Designing a minibinder for a Citrobacter type III secretion chaperone

Our target is a type III secretion system chaperone from Citrobacter. The site is a surface of helices, strands and loops, where acidic side chains lie among aromatic ones and stretches of exposed backbone.

The target sequence, which may be one domain of the protein: MDSSTHSTLLLERLFSAYGSPGFTESAENQYILETDNILFYFFDEPEQSELYIQADVAEYTATETTEALIALLKMNHLWDATEGGIIGLSVENNAFTYTYKIQYPLAESDDYDEYLIDLLPEIIRCIQYARSKLSDF

Our starting design, an 89-residue minibinder: SSEPAKKLKELRAKGIGNFEEWRQFHYLQSIVLRKVQRAIEKFGAKGELREELLEDVEEAMEVIEKFRVNYEDSPSYKKLKKLRKELKQ

Computed backbone of the complex, before any changes:
């Protein structure tokens, strides 16, 4: 199975799991899914066997308290609050971001697609948690 | 208990300290969840299989409780909790 066919099958399974029509190819190997009021970007890098998941957590307004920024940094330190992802800040794009990198295939199984289907809801939960921290301070 | 559940038990005892162990946790949790779901659908939840599946579900839940912030809101945890209830009937 060539790389473009594998990427198509992977994305079709994710699309099926999250319903129509929130999943859109925006460029070659770049895909957009909007769900739960979160805009997800998928960057499929098949030559490197990597998949990047990126989402905007919230707009950066430069009015955030020190306490809010510290709370986000604490989420990164524990990793269980980010589920292994990283919260960052894009000043250029005025956004707090969430990024998760997956190296595939996984060494032990070809159930990779189901793993992604189960992972994305946990990422959604992490982004919602980060949003609540920004609101609390 | 199944091999994925045994590896989850090992992670619970050892802790999660890097990105690879987080990826392993997510992967193993998904494998346990999906295997239990498929086994119930294909064979039902009876006898020794029921007890084996219940052990796997409870181990996955315990690991999630240890590592996941606000684990009660976790979709995977909710699914496992529902499967546990089904297996205990």
């Amino acid at each position: 199975m060539d790389s473009s066919t594998h990427s198509t099958l992977l994305l079709e399974r994710l699309f099926s799991a999250y319903g129509s029509p929130g999943f859109t190819e925006s460029a070659e190997n770049q895909y957009i899914l909007e769900t739960d009021n979160i805009l997800f970007y998928f960057f499929d890098e098949p030559e490197q066997s990597e998949l990047y998941i990126q989402a905007d957590v919230a707009e950066y307004t430069a009015t955030e308290t020190t306490e809010a920024l510290i709370a986000l940094l604490k989420m990164n330190h524990l990793w269980d609050a980010t589920e292994g992802g990283i919260i960052g800040l894009s000043v250029e794009n005025n956004a707090f971001t969430y990024t998760y990198k997956i190296q595939y295939p996984l060494a032990e199984s070809d159930d990779y697609d189901e793993y992604l289907i189960d992972l994305l809801p946990e990422i959604i939960r992490c982004i919602q948690y980060a949003r609540s921290k920004l609101s609390d301070f | 208990s199944s091999e994925p559940a045994k590896k989850l038990k090992e992670l619970r005892a050892k802790g999660i300290g890097n990105f690879e162990e987080w990826r392993q946790f997510h992967y193993l949790q998904s494998i346990v969840l999906r295997k239990v779901q498929r086994a119930i659908e294909k064979f039902g939840a009876k006898g020794e299989l029921r007890e084996e599946l219940l052990e796997d579900v409870e181990e996955a839940m315990e690991v999630i409780e240890k590592f996941r912030v606000n684990y009660e809101d976790s979709p995977s945890y909710k699914k496992l909790k529902k499967l546990r209830k089904e297996l205990k009937q």

Nothing here rests on a measurement; the structures and outcomes are all computed predictions.

The binder meets the target through its second helix, a later loop and the start of its fourth helix. Each round makes one or two swaps in the best binder so far, which I call the reference.

We begin with R34D, which weakens predicted binding compared with the start. The arginine, on helix 2, lies against the target's E114 and forms a salt bridge with D118. The variant has no reliable pose, but aspartate would plausibly be repelled by both acids. We keep arginine.

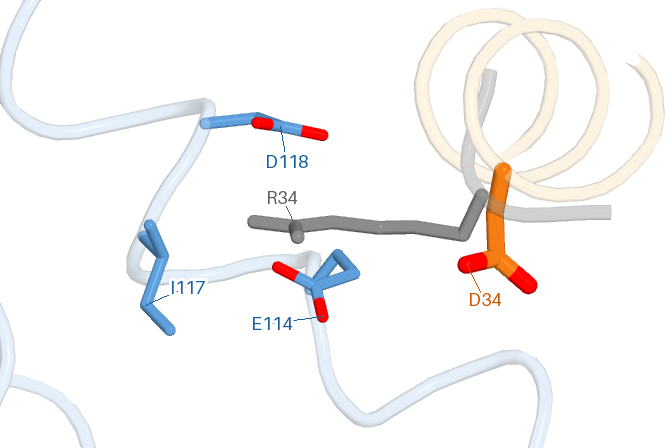
R34D beside target E114, I117 and D118, with the old side chain gray, the new one orange and target residues blue. The close-ups each come from a single predicted structure, whose polar contacts are dashed; a bond that most other predictions lack is treated as absent in the text.

Next, V69F with S74E: a large loss in predicted affinity. In the binder's loop, V69 nestles against target D80, A81 and Y129, while S74 hydrogen-bonds to target E122. Crowding by the ring or repulsion between glutamates could be responsible, but with two swaps and no trustworthy pose, we cannot tell.

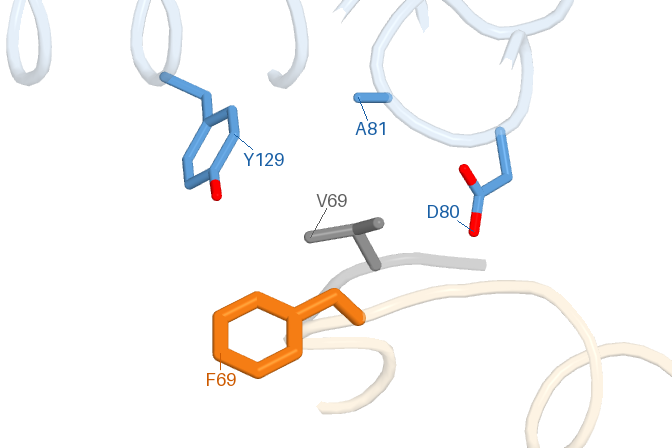
V69F laid onto the earlier pose, with target D80, A81 and Y129.

With F19Y, predicted affinity climbs. On helix 2, phenylalanine rests on target W79, G84 and I86. Tyrosine instead lies against K101 and Q103 and hydrogen-bonds to their backbone, while binder R23 gains bonds to the backbone of target P105 and L106. These new bonds may explain the gain, and this becomes our reference.

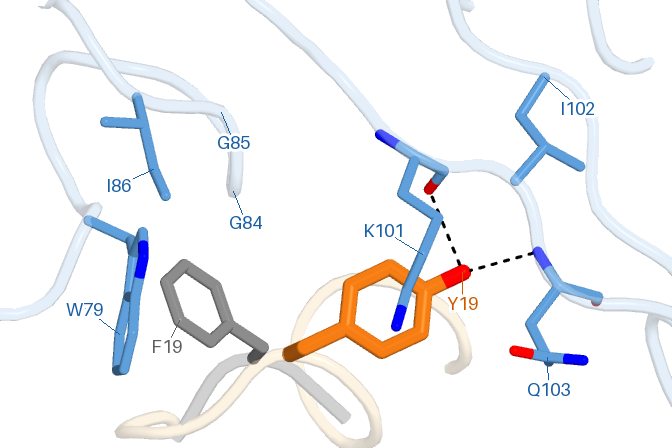
F19Y among target W79, G84, I86, K101 and Q103.

For Q29R, the prediction is a large loss of affinity. This helix 2 glutamine has no steady target contact, whereas arginine forms a salt bridge with target E83 and touches E122. Meanwhile, binder Y27 and S30 lose contacts with target Y112. The new charge pair apparently costs more elsewhere than it brings.

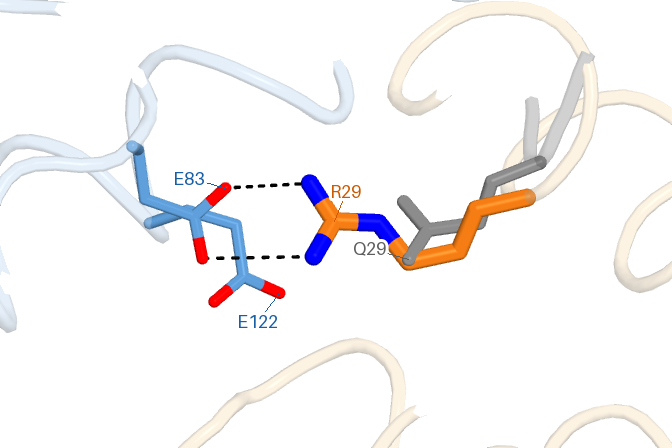
Q29R with target E83 and E122.

If we introduce F67W, binding is expected to weaken. Either ring at this helix 3 position only grazes target D80. Binder R23 loses its bond to the backbone of target L106, but the local contacts do not explain the result.

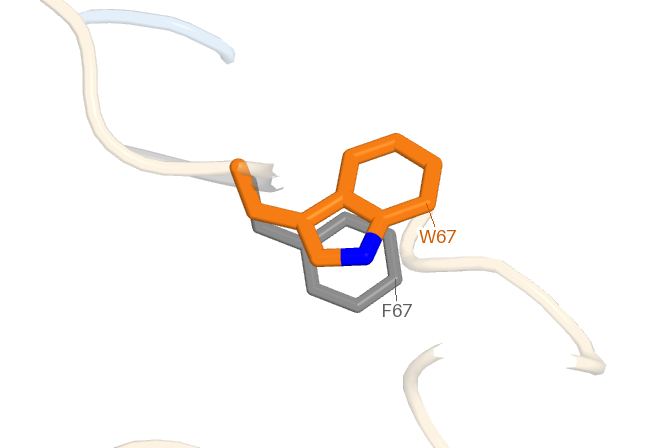
F67W, with no target residue close enough to draw.

The R23Q variant shows improved predicted binding. Arginine, on helix 2, bonds to the backbone of target P105 and L106. Glutamine bonds to the backbone of Q103 instead and still leans on L106. Its shorter, neutral side chain may fit this stretch better, even though binder Y19 gives up both its bonds to the target backbone. The reference now carries F19Y and R23Q.

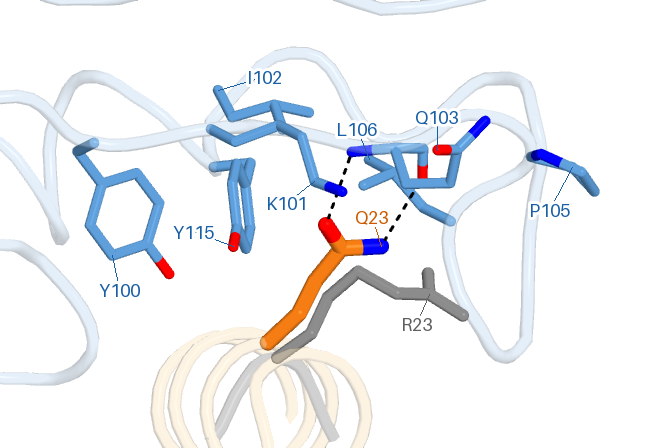
R23Q near target Q103, P105 and L106.

Judged against that reference, W22N greatly diminishes predicted binding. The helix 2 tryptophan spreads across target W79, E83 and G84, while asparagine merely brushes E83, G84 and Y100. A small polar group probably cannot replace the surface that the broad ring buries.

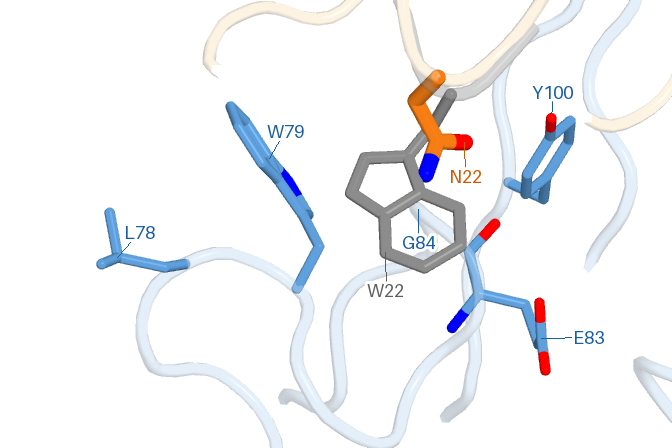
W22N with target L78, W79, E83, G84 and Y100.

Now N18W with W22K: a large loss in computed affinity, and no dependable pose. Binder N18, in a loop, hardly reaches target W79 to begin with. Losing the ring at binder position 22 is a likely cause, given the previous round, though the added bulk at 18 could contribute.

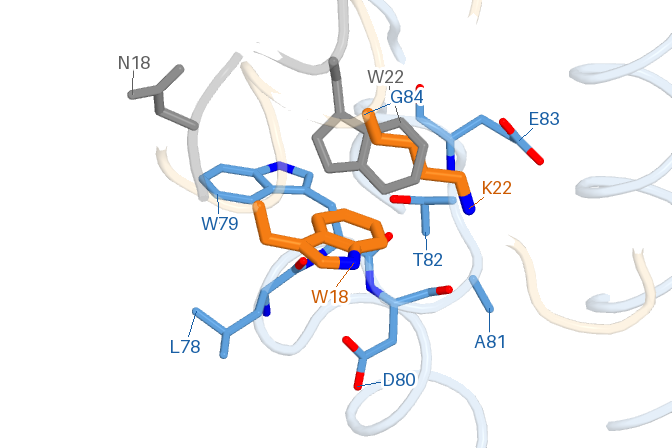
N18W and W22K laid onto the earlier pose, with target L78 through G84.

When we make S30E, predicted affinity falls sharply. This helix 2 serine fits against target Y112 and D118 and hydrogen-bonds to both. The variant cannot be placed with confidence, but a longer, negative side chain beside D118 would likely bring both crowding and repulsion.

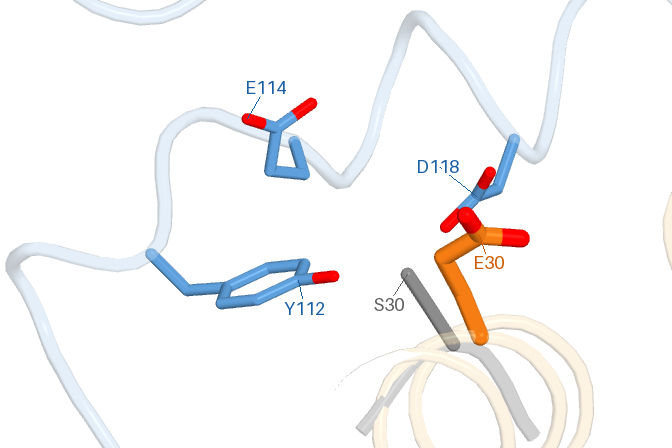
S30E laid onto the earlier pose, with target Y112, E114 and D118.

For S74R, the predicted outcome is a large loss. The loop serine's hydrogen bond to target E122 gives way to salt bridges with E83 and E122, which sounds attractive. Yet binder S30 loses its bonds to target Y112, and binder Y27 leaves target L106. As with Q29R, accommodating an arginine seems to disturb helix 2.

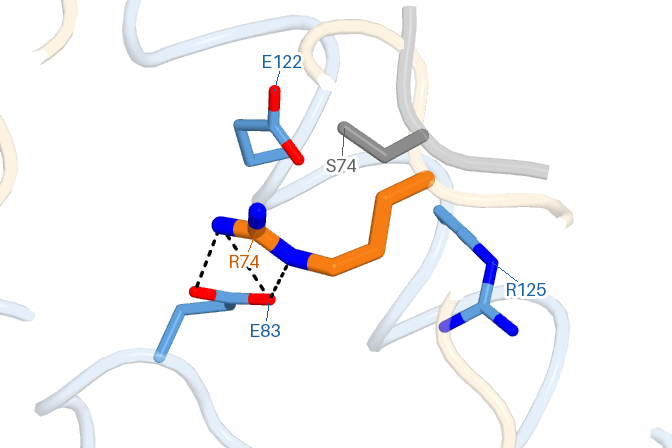
S74R with target E83, E122 and R125.

If W22H goes in, binding is predicted to weaken. Histidine still covers target W79, E83 and G84, although binder H26 loses contact with target Y100. The penalty is milder than with asparagine, suggesting that a smaller ring does part of tryptophan's job.

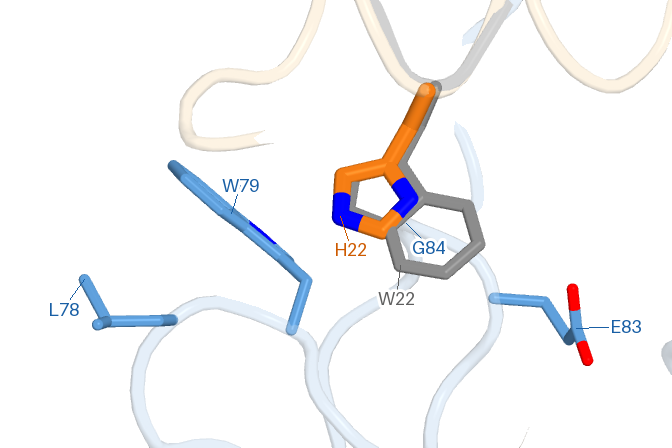
W22H with target L78, W79, E83 and G84.

The variant with Y19H and L28K shows much reduced binding in the prediction. Histidine keeps tyrosine's contact with target W79 and adds a bond to the backbone of G84; binder position 28, also on helix 2, has no steady contact either way. The pose shifts, and binder Q23 trades target Q103 and L106 for Y100 and K101. We cannot assign that to either swap alone.

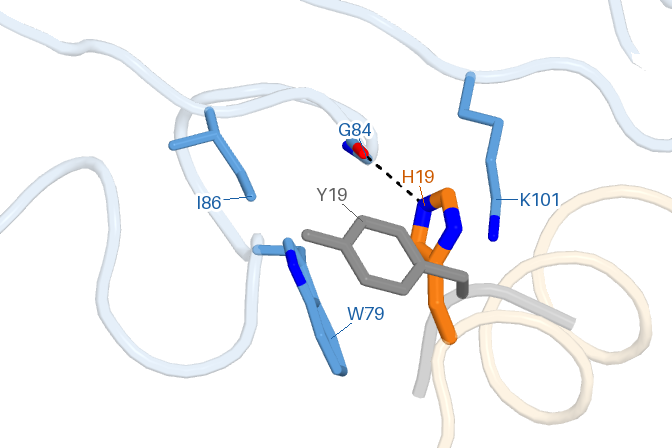
Y19H with target W79, G84, I86 and K101.

Against the reference, G17M with R68V gives far weaker predicted binding. Both sit in loops. G17 only skims target W79, whereas R68 forms salt bridges with target E83 and E122, close to the like-charged R125. Valine cannot make those bridges, and replacing glycine may strain its loop, but there is no reliable pose to check either idea.

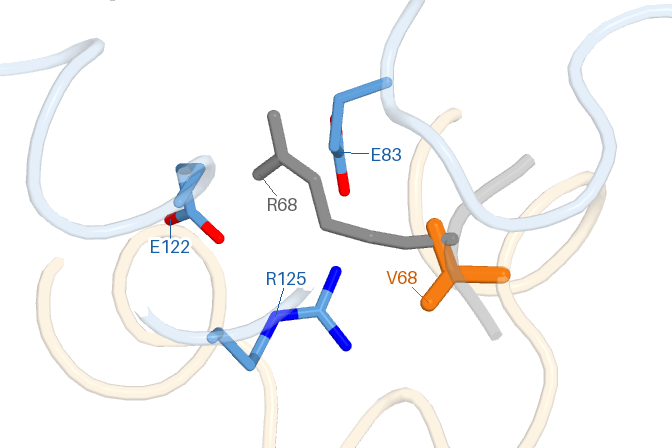
R68V laid onto the earlier pose, with target E83, E122 and R125.

Then I31T: essentially no change in predicted affinity. Isoleucine, on helix 2, rests against target Y112, which threonine scarcely reaches. New contacts from binder Y19 and W22 may compensate. The reference keeps its isoleucine.

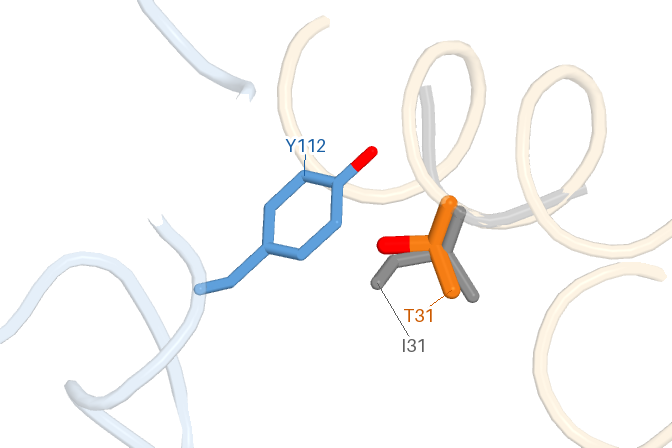
I31T beside target Y112.

With S74H, modelled affinity drops steeply. Histidine hydrogen-bonds to target E83 in place of serine's partner, E122. The pose shifts, and binder Q23 loses its hold on target Q103 and L106. Every larger residue tried at 74 has come with a large loss, which suggests that small size matters here.

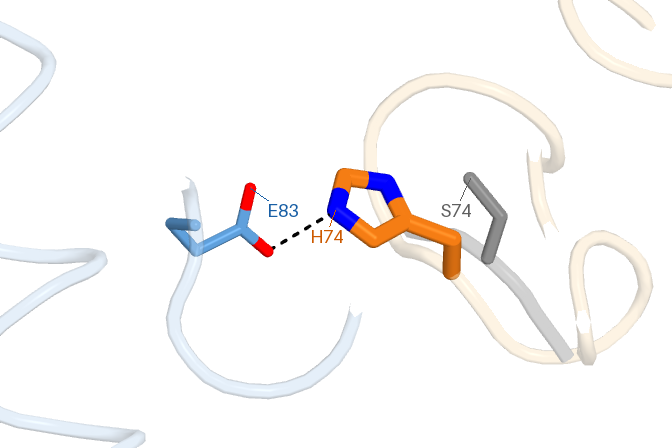
S74H with target E83, the old binder laid onto the new pose.

For Q23S, the prediction is a loss of affinity. Serine hydrogen-bonds to target Y115 but gives up glutamine's contacts with Q103 and L106, and binder Y27 also comes away from L106. Serine is probably too short for this position.

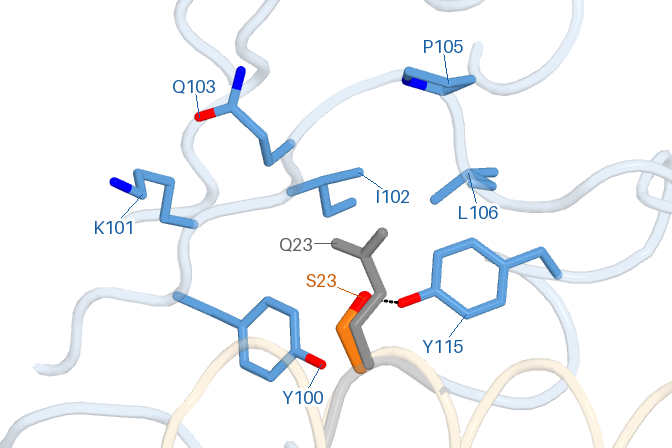
Q23S near target Q103, L106 and Y115.

If we put in Q23Y, binding is expected to weaken greatly. Tyrosine lies against target L106 and Y115 but lacks the bond to Q103, and binder H26, Y27 and S30 each lose a contact. Among the four residues tried here, glutamine seems to offer enough reach without excess bulk.

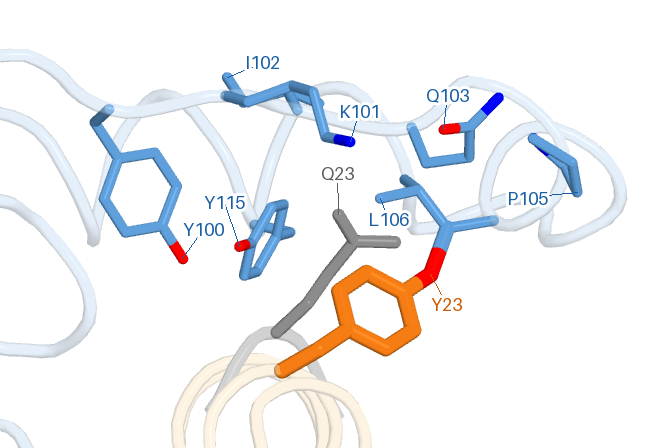
Q23Y near target Q103, L106 and Y115.

The variant pairing Y19P with R68S shows improved predicted binding. Proline, near the start of helix 2 where it is more easily tolerated, keeps tyrosine's contact with target W79. Serine replaces two salt bridges with a hydrogen bond to target E83, and removes a positive charge from beside target R125. Binder Q23 moves from target L106 to I102, and binder H26 gains a bond to target Y100. Relief of repulsion may help, but neither swap is tested alone. Both enter the reference.

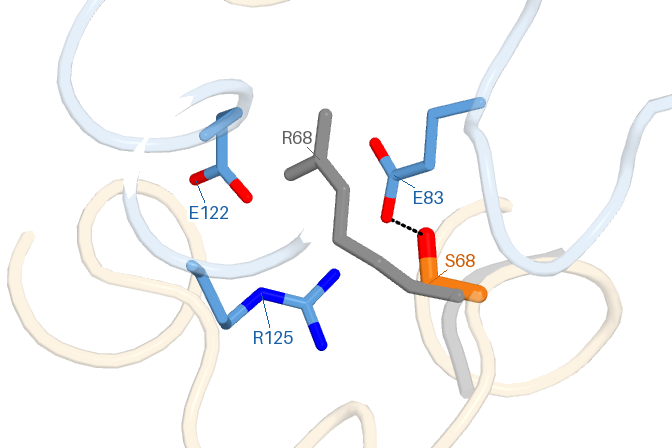
R68S with target E83, E122 and R125.

Judged against this reference, W22Q with S76R diminishes predicted binding. Glutamine touches target W79 and G84, where tryptophan covers E83 and G84. On helix 4, arginine keeps the backbone bond to target E122 but loses serine's side-chain bond. Binder H26 also loses bonds to the side chains of target E83 and Y100. Either swap could be responsible, and we keep neither.

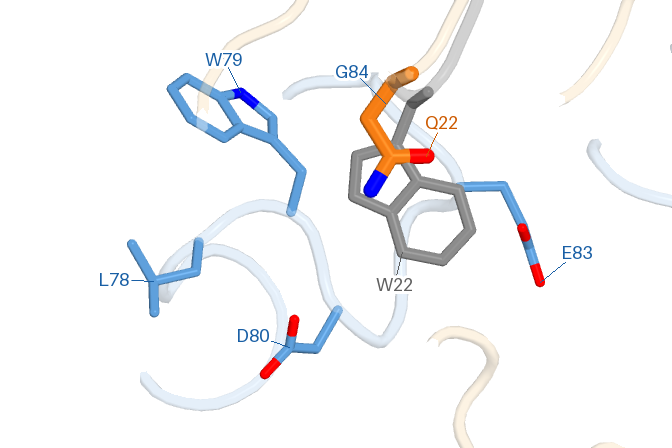
W22Q with target L78, W79, D80, E83 and G84.

The best design overall therefore differs from the start by F19P, R23Q and R68S. It is predicted to bind far better than the start, with a confidently modelled interface.

Its sequence: SSEPAKKLKELRAKGIGNPEEWQQFHYLQSIVLRKVQRAIEKFGAKGELREELLEDVEEAMEVIEKFSVNYEDSPSYKKLKKLRKELKQ

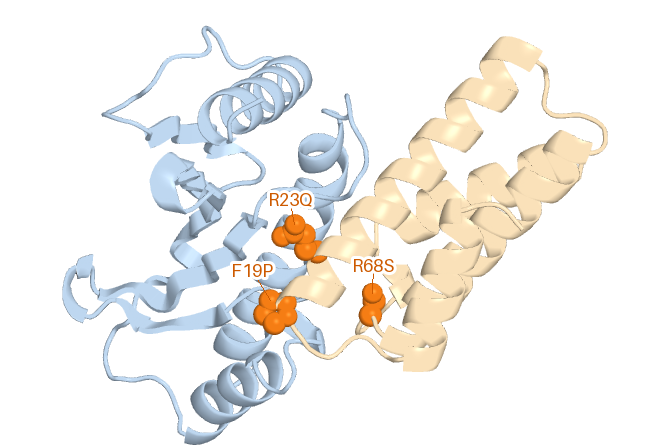
The whole final complex, target pale blue and binder pale orange, with side chains that differ from the start as orange spheres.

So what does this target want? Along the binder's helix 2, the predictions favor a broad ring, W22, over target E83 and G84, and a medium-length polar residue, Q23, reaching the backbone of target Q103. They favor a small hydrogen-bonding S30 and a positive R34 facing target D118. Binder H26 spans target E83, Y100 and L119, and binder Y27 lies across target L106, A107, Y112 and Y115, though neither is varied here. At binder position 19, tyrosine outranks phenylalanine, and proline does well in company with S68.

In the binder's loop and helix 4, the predictions favor serines at 68, 74 and 76, bonding to target E83 or E122, with compact V69 against target A81 and Y129 and P75 against target P121. Much of that evidence comes from paired swaps, and P75 is untested.

The predictions argue against acids facing target D118, a smaller residue at binder position 22, and bulk at 23 or 74. They also caution against adding arginine simply because the site is acidic: at binder positions 29 and 74, new salt bridges come with lost contacts along helix 2 and much weaker predicted binding.